# Substitutions in a minibinder against a Pseudomonas putida AraC/XylS-type domain

The starting design was a 68-residue minibinder modelled against an HTH araC/xylS-type domain-containing protein from Pseudomonas putida.

Target sequence: MSLSLQGRLSRSRERLVKRLILDRLASGIEVQALADACYLSRSHFSRAFKRSTGVAPQLWIQQQRIVRARKLLRGSDLSLSQIALECGFCDQAHFCRSFARAVGDTPLGWRAGS

Starting binder sequence: NDDDEPVDINDGFILEMKAYIGLMFLRGETDADTIFEAMMREFGISPRNRRVRREFDRLLAEARRRAA

Backbone model:
């Protein structure tokens, strides 16, 4: 009946993994490194993470980068290139494409539409 | 009574301790007392539990060799 609960990350591991990802959004963190730390294969870690959070690690990381970008766009005077760097996007162009795909609006449109 | 509440130190518990240590190392924290206190708070176990501390010390030593 509760087979969907098996193979999840434990509460302690999930909490620490999320904190680690958030602390390293700008510098990046490899999913393989997280898996190794948990003594899991990359595929096993990714499945466990998805069962715990609803999405695979790479998508979750991307979502958190967008969440941080939304906050910086409306909460600071940082330029788009500065925000891309602070959130871990490889450059401004990548940031703008990723943001538009995730939010449905350009970064400057989002900043102005508040 | 006051120092060693019963804890089932089974293979699952060992794996949880190992993963916690590995994630703390990845985070840049390697101090034994800091890791142990944080782990025990997360697990809901007294940090004065000597059986758990002995197992932790063994696993930490293994993790340090693995990281070397």
């Amino acid at each position: 009946m509760s087979l969907s609960l098996q193979g999840r990350l434990s509460r302690s591991r999930e909490r620490l993994v999320k904190r680690l990802i958030l602390d390293r959004l700008a510098s990046g963190i490899e999913v393989q490194a997280l898996a190794d730390a948990c003594y899991l294969s990359r595929s096993h870690f990714s499945r466990a993470f998805k069962r715990s959070t609803g999405v695979a690690p790479q998508l979750w990381i991307q979502q958190q980068r967008i969440v941080r970008a939304r906050k910086l766009l409306r909460g600071s005077d940082l330029s788009l290139s500065q925000i891309a760097l602070e959130c871990g996007f490889c450059d401004q162009a990548h940031f703008c494409r990723s943001f538009a795909r995730a939010v449905g609006d350009t970064p400057l449109g989002w900043r102005a539409g508040s | 009574n006051d120092d060693d509440e019963p804890v089932d130190i089974n293979d699952g518990f060992i794996l949880e301790m190992k993963a916690y240590i590995g994630l703390m190392f990845l985070r840049g924290e390697t101090d034994a007392d800091t890791i142990f206190e944080a782990m025990m708070r997360e697990f809901g176990i007294s940090p004065r539990n000597r059986r758990v501390r002995r197992e932790f010390d063994r696993l930490l030593a293994e993790a340090r060799r693995r990281a070397a």

The binder's first helix supplied most of the interface. Its A19, Y20, L23, M24 and L26 covered a largely nonpolar target patch that included L16, V17, L20, A37 and C38. Binder E16 formed a salt bridge with target R13 and a hydrogen bond with target S10, while binder R27 lay against target R19 and L20. From the second helix, E42 paired with target R15. Binder K18 and R66, the latter on the third helix, met target Y39.

All structures and effects reported here were computed rather than measured. Each variant carried substitutions in the binder and was compared with the baseline, the best design up to that point.

## 1. E16L and L23F

Variant E16L/L23F showed a large predicted loss in affinity and had no reliable pose. Leucine could not reproduce the polar bonds of E16 to target S10 and R13. Phenylalanine added bulk where L23 had nestled among target L16, V17, L20 and C38. Either could have been responsible.

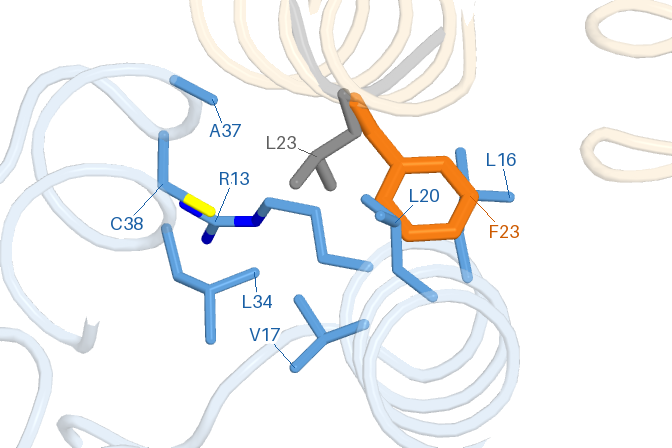
L23F (old side chain gray, new orange) is laid onto the earlier pose among target residues in blue, including L16, V17, L20 and C38. Here and below, any dashes link polar atoms that lie close in one sampled model; the text follows the consensus of the predictions, so the two can differ.

## 2. E16F

For E16F, binding was expected to be far weaker than the baseline's. The complex could not be modelled with confidence. An aromatic ring offers neither a charge for target R13 nor a good acceptor for target S10, which suggested that these polar bonds helped anchor the binder.

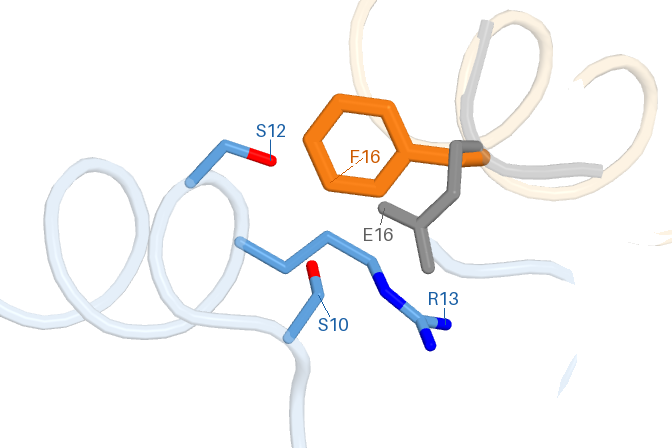
E16F is overlaid on the earlier pose beside target S10, S12 and R13.

## 3. L15Q

Carrying L15Q, the binder was predicted to bind better. On the first helix, L15 had only grazed target C38 and Y39, and glutamine just brushed Y39. A polar side chain may suit this rim position, although such marginal contacts did not explain the gain. L15Q entered the baseline.

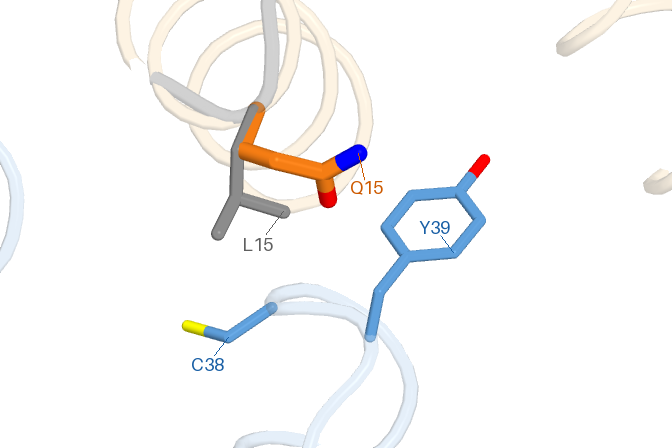
L15Q is shown near target C38 and Y39.

## 4. E16L

E16L was expected to weaken binding greatly. In the baseline, E16 hydrogen-bonded to target S12 as well as S10 and paired with target R13. Leucine, which can do none of this, left no dependable pose. Losing the glutamate could therefore have sufficed to explain variant 1.

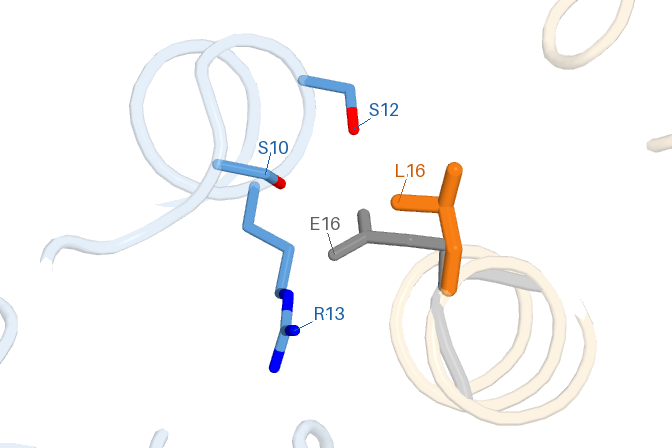
E16L is superimposed on the earlier pose with target S10, S12 and R13.

## 5. E16D and R66L

The prediction for E16D with R66L was much weaker binding, without a trustworthy pose. Aspartate kept the charge but, being shorter, may not have reached target S10, S12 and R13 together. R66L gave up hydrogen bonds to target Y39 and the backbone of target D36. The two effects could not be separated.

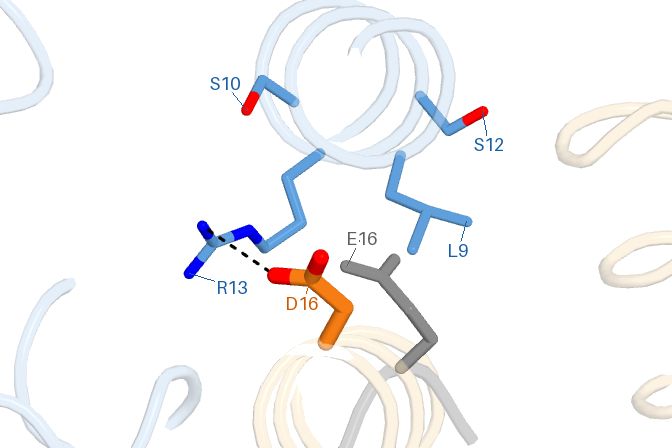
E16D is shown with target L9, S10, S12 and R13.

## 6. A19K and L26V

A19K with L26V was flagged for a large predicted affinity loss, and its placement was uncertain. Binder A19 had fitted against target R13 and C38, where lysine would bring bulk and a repelling charge. The shorter valine may have fallen away from target L20, I29, A33 and L34, which L26 had covered.

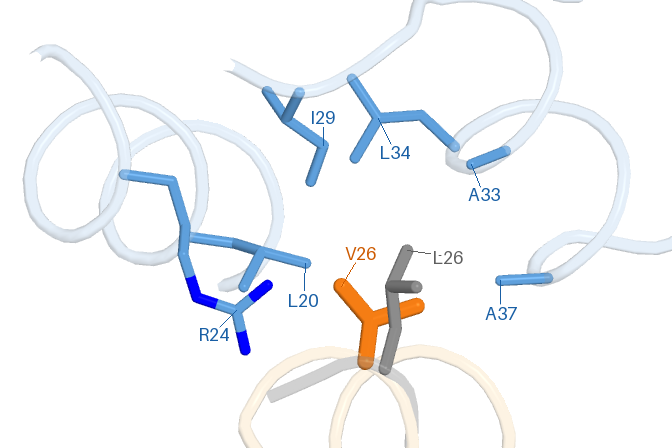
L26V is laid onto the earlier pose near target L20, I29, A33 and L34.

## 7. E42D

Variant E42D showed essentially no change in predicted affinity. Aspartate kept the salt bridge to target R15 but lost the glutamate's packing against target S12 and R15. Elsewhere, binder L26 reached target A37, and binder E16 lost its bond to target S12. Charge seemed to matter more here than length. The baseline was retained.

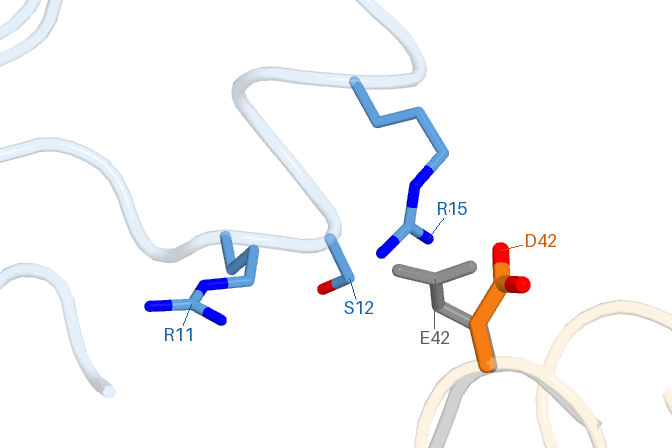
E42D is shown beside target R11, S12 and R15.

## 8. Y20Q and G28Y

For Y20Q with G28Y, binding was expected to fall far below the baseline's, and no convincing pose emerged. Glutamine removed the ring that had rested on target L16. Binder G28 had no consistent target contact, but its loop may have needed the backbone freedom of glycine.

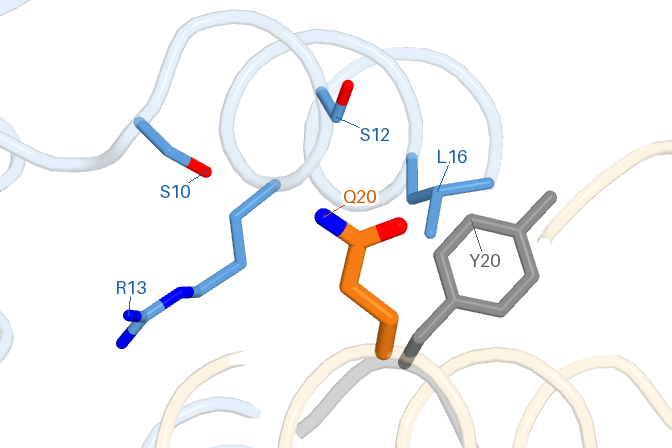
Y20Q is shown with target S10, S12, R13 and L16.

## 9. R27L and E42D

With R27L and E42D, the binder was improved in predicted binding. Binder R27 had held a positive charge close to target R19, and leucine removed it while still lying against target R19 and L20. D42 kept the salt bridge to target R15. Binder L26 traded target I29 and A33 for A37, and binder E16 lost its bond to target S12.

Because E42D alone had been neutral, relief of charge repulsion by R27L was the likelier cause. Both substitutions were carried forward.

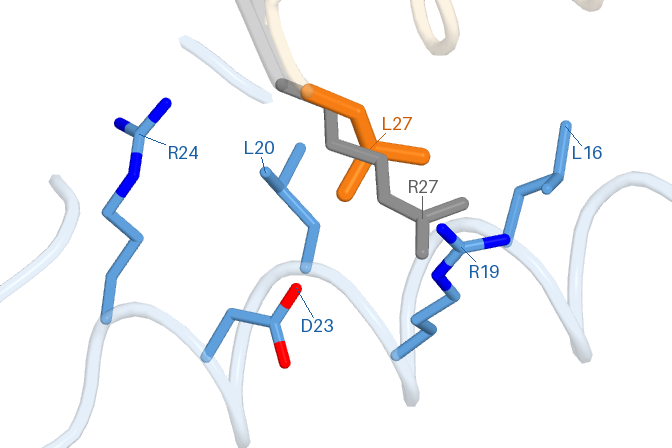
R27L is shown facing target R19, L20, D23 and R24.

## 10. G12D and G22A

G12D with G22A was expected to improve binding. Position 12 made no lasting target contact before or after. Binder G22 had scarcely reached target A37, whereas the alanine methyl group settled against it. Some contacts lapsed, namely binder L23 with target R13, binder L26 with target A37, and binder R66 with the target D36 backbone.

Filling a small gap may have helped, as may replacing flexible glycines in the first helix, but neither substitution was tested alone. Both joined the baseline.

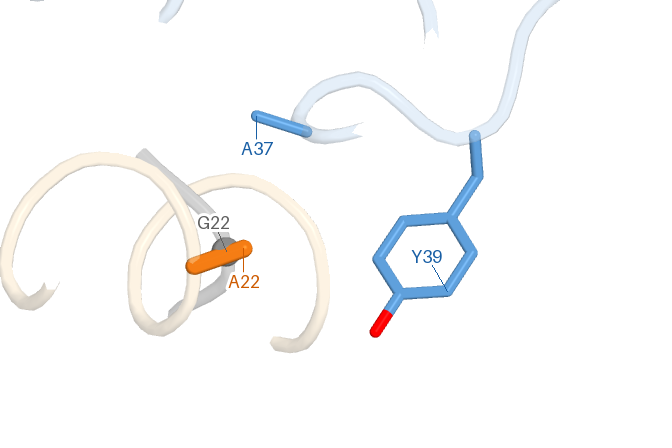
G22A is shown next to target A37 and Y39.

## 11. L23I

The prediction for L23I was weaker binding. Leucine had contacted target L16, V17 and A37, whereas isoleucine kept L16, gained L20 and lost the others. New contacts of binder E16 with target S12 and binder L27 with target D23 did not compensate. Branching nearer the backbone probably fitted this patch less well.

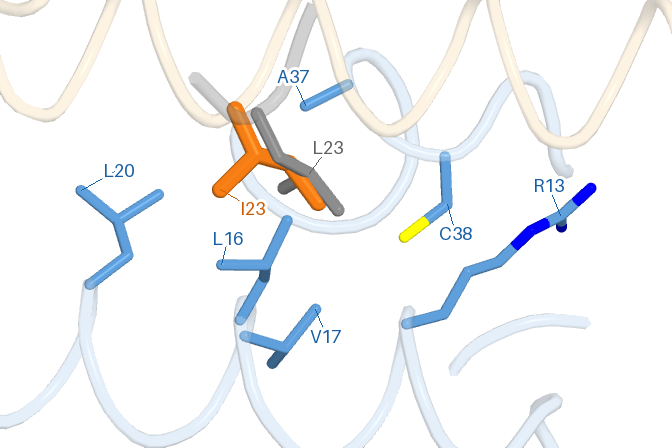
L23I is shown among target L16, V17, L20 and A37.

## 12. K18E and A19I

K18E with A19I was flagged for a large loss in predicted affinity. Glutamate still lay against target Y39, as lysine had. Isoleucine kept the alanine's contacts with target R13 and C38 and added Y39. The contacts alone did not explain the loss, though crowding at position 19 or the charge reversal at 18 was plausible.

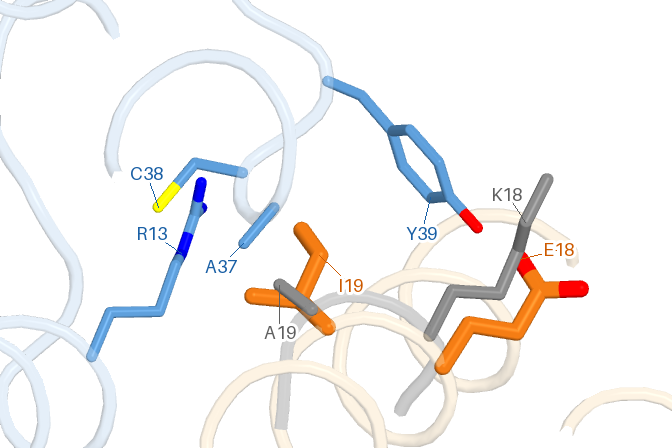
A19I and K18E are shown with target R13, A37, C38 and Y39.

## 13. Y20W and A22V

Variant Y20W/A22V showed a steep drop in predicted affinity. Tryptophan stayed on target L16 and replaced the tyrosine's packing on target S12 with a hydrogen bond, while binder D42 also bonded to S12. Valine reached target Y39 in addition to A37. These extra contacts left the drop unexplained, although either larger side chain may have strained the fit.

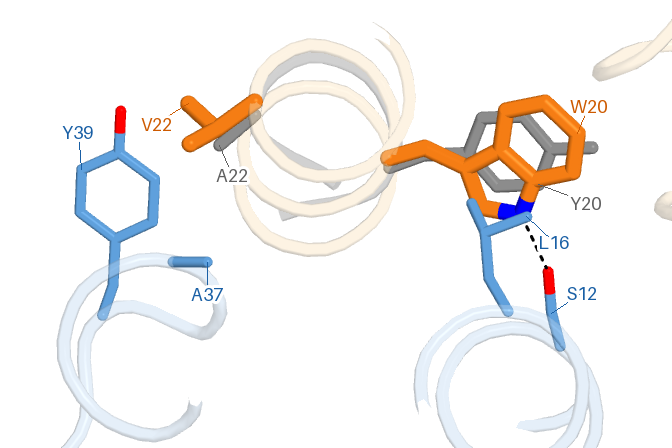
Y20W and A22V are shown with target S12, L16, A37 and Y39.

## 14. E16K and Y20H

For E16K with Y20H, binding was expected to be much weaker than the baseline's, and the pose was unreliable. Lysine put a positive charge where glutamate had paired with target R13. Histidine offered a smaller, more polar ring to target S12 and L16. Earlier results at position 16 suggested that E16K could have sufficed.

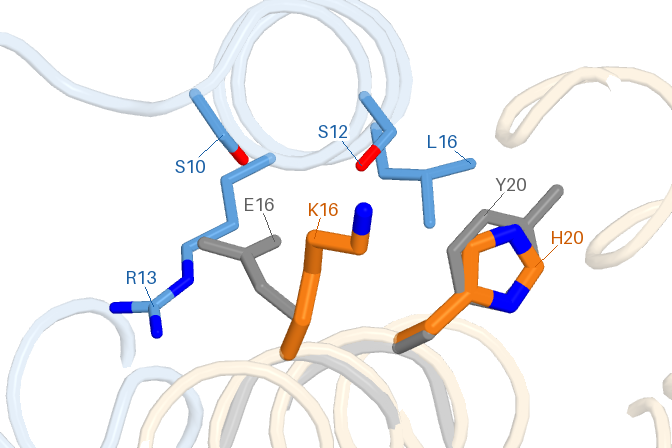
E16K and Y20H are overlaid on the earlier pose with target S10, S12, R13 and L16.

## 15. E16D and L23V

Carrying E16D and L23V, the binder was severely impaired in predicted binding and lacked a well-defined pose. Both substitutions shortened a side chain, one facing target S10 and R13, the other target L16, V17 and A37. Reduced reach was a reasonable explanation, but neither was isolated.

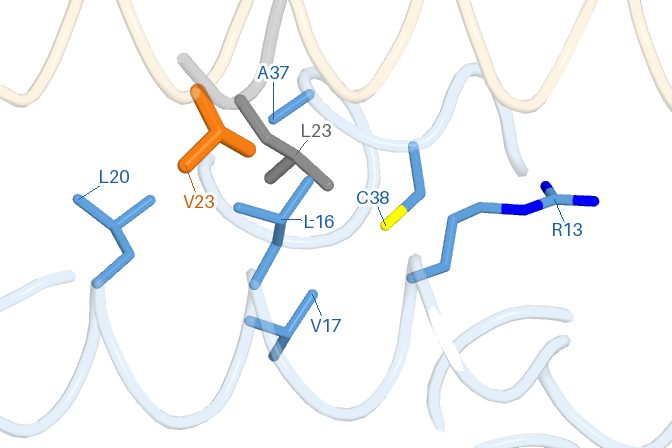
L23V is shown among target L16, V17, L20 and A37.

## 16. L27F

L27F was expected to weaken binding. Phenylalanine contacted target R19 and L20 just as leucine had, and binder L26 regained target A37. The contacts gave no clear reason, though a rigid ring may fit this spot less comfortably than leucine.

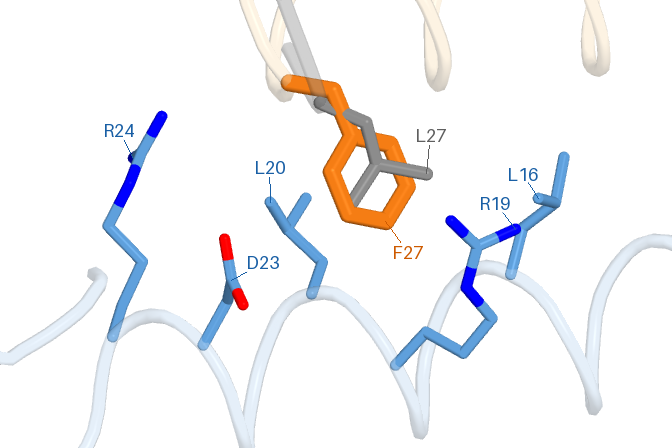
L27F is shown facing target R19, L20, D23 and R24.

## 17. A19M and M24E

The prediction for A19M with M24E was far weaker binding, with no credible pose. Methionine enlarged the side chain tucked against target R13 and C38, while glutamate put a charge where M24 had covered the nonpolar target L16. Crowding, the cost of burying a charge, or both may have contributed.

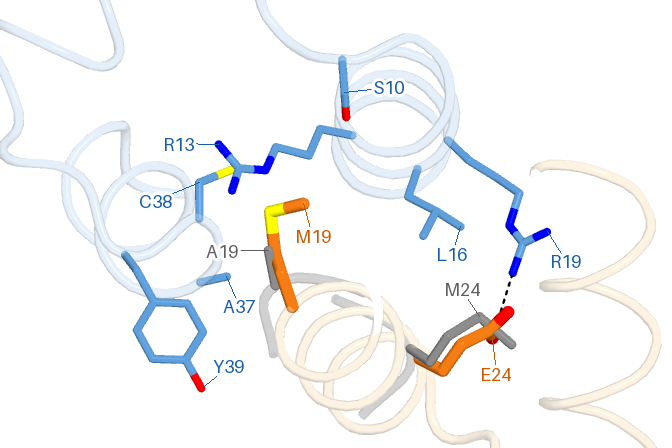
A19M and M24E are shown with target R13, L16, R19 and C38.

## 18. E16L and L27F

E16L with L27F was flagged for a large predicted affinity loss and could not be placed reliably. Each had been unfavorable alone. Removing the bonds to target S10 and R13 probably dominated, since the ring against target R19 and L20 had cost less by itself.

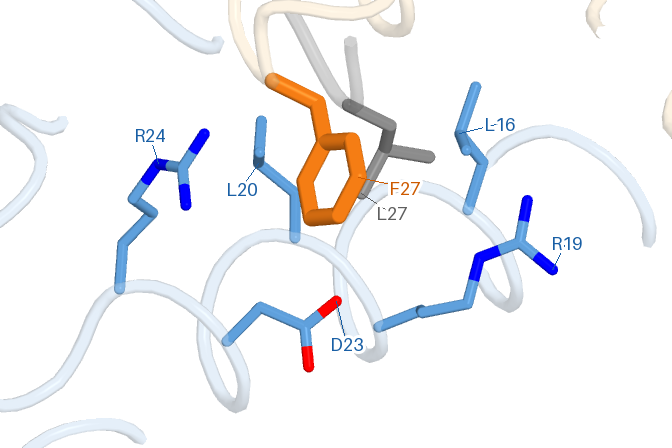
L27F is shown with target L16, R19, L20 and D23.

## 19. D42Y and R66M

Variant D42Y/R66M showed a major loss in predicted affinity and gave no secure pose. Tyrosine removed the charge that paired with target R15, and methionine could not replace the arginine's hydrogen bond to target Y39. Their separate contributions remained unknown.

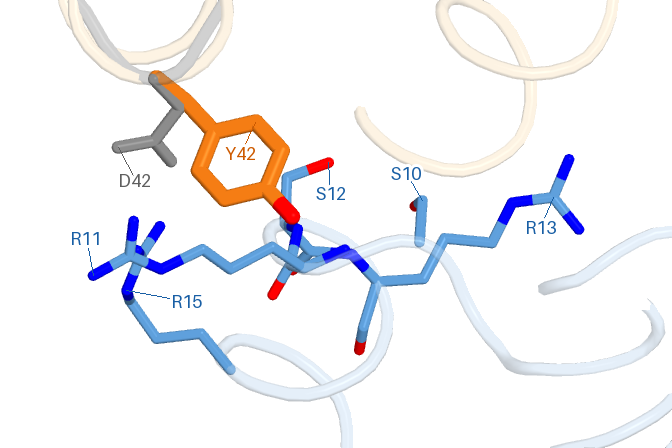
D42Y is laid onto the earlier pose near target R11, S12, R13 and R15.

## The final design and what the target favors

The best design was variant 10, which differed from the start by G12D, L15Q, G22A, R27L and E42D. It was predicted to bind far better than the starting design, and its interface was modelled with confidence.

Final binder sequence: NDDDEPVDINDDFIQEMKAYIALMFLLGETDADTIFEAMMRDFGISPRNRRVRREFDRLLAEARRRAA

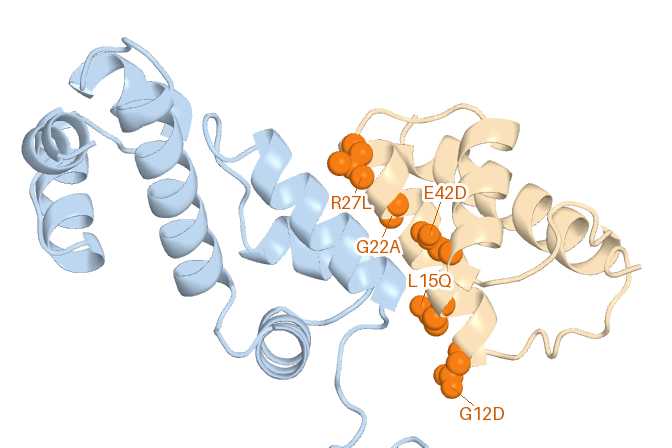
The whole final complex is shown with the target in pale blue, the binder in pale orange and the substituted side chains as orange spheres.

The predictions favored a closely fitting first helix with acidic anchors beside it. The clearest preference was for glutamate at binder position 16, facing target S10 and R13, since every variant that replaced it fared far worse. Leucine was preferred at 23, against target L16, V17 and A37, and at 27, where it avoided a like charge beside target R19. Either acid served at 42, opposite target R15, and glutamine was favored over leucine at the rim position 15.

Evidence from paired substitutions was less direct. It supported alanine at binder positions 19 and 22, and keeping Y20 and M24 on target L16, L26 on target L20, and K18 and R66 on target Y39. Overall, the predictions argued against positive charge facing the target's arginines, extra bulk at 19 and 22, β-branching at 23 and an aromatic ring at 27.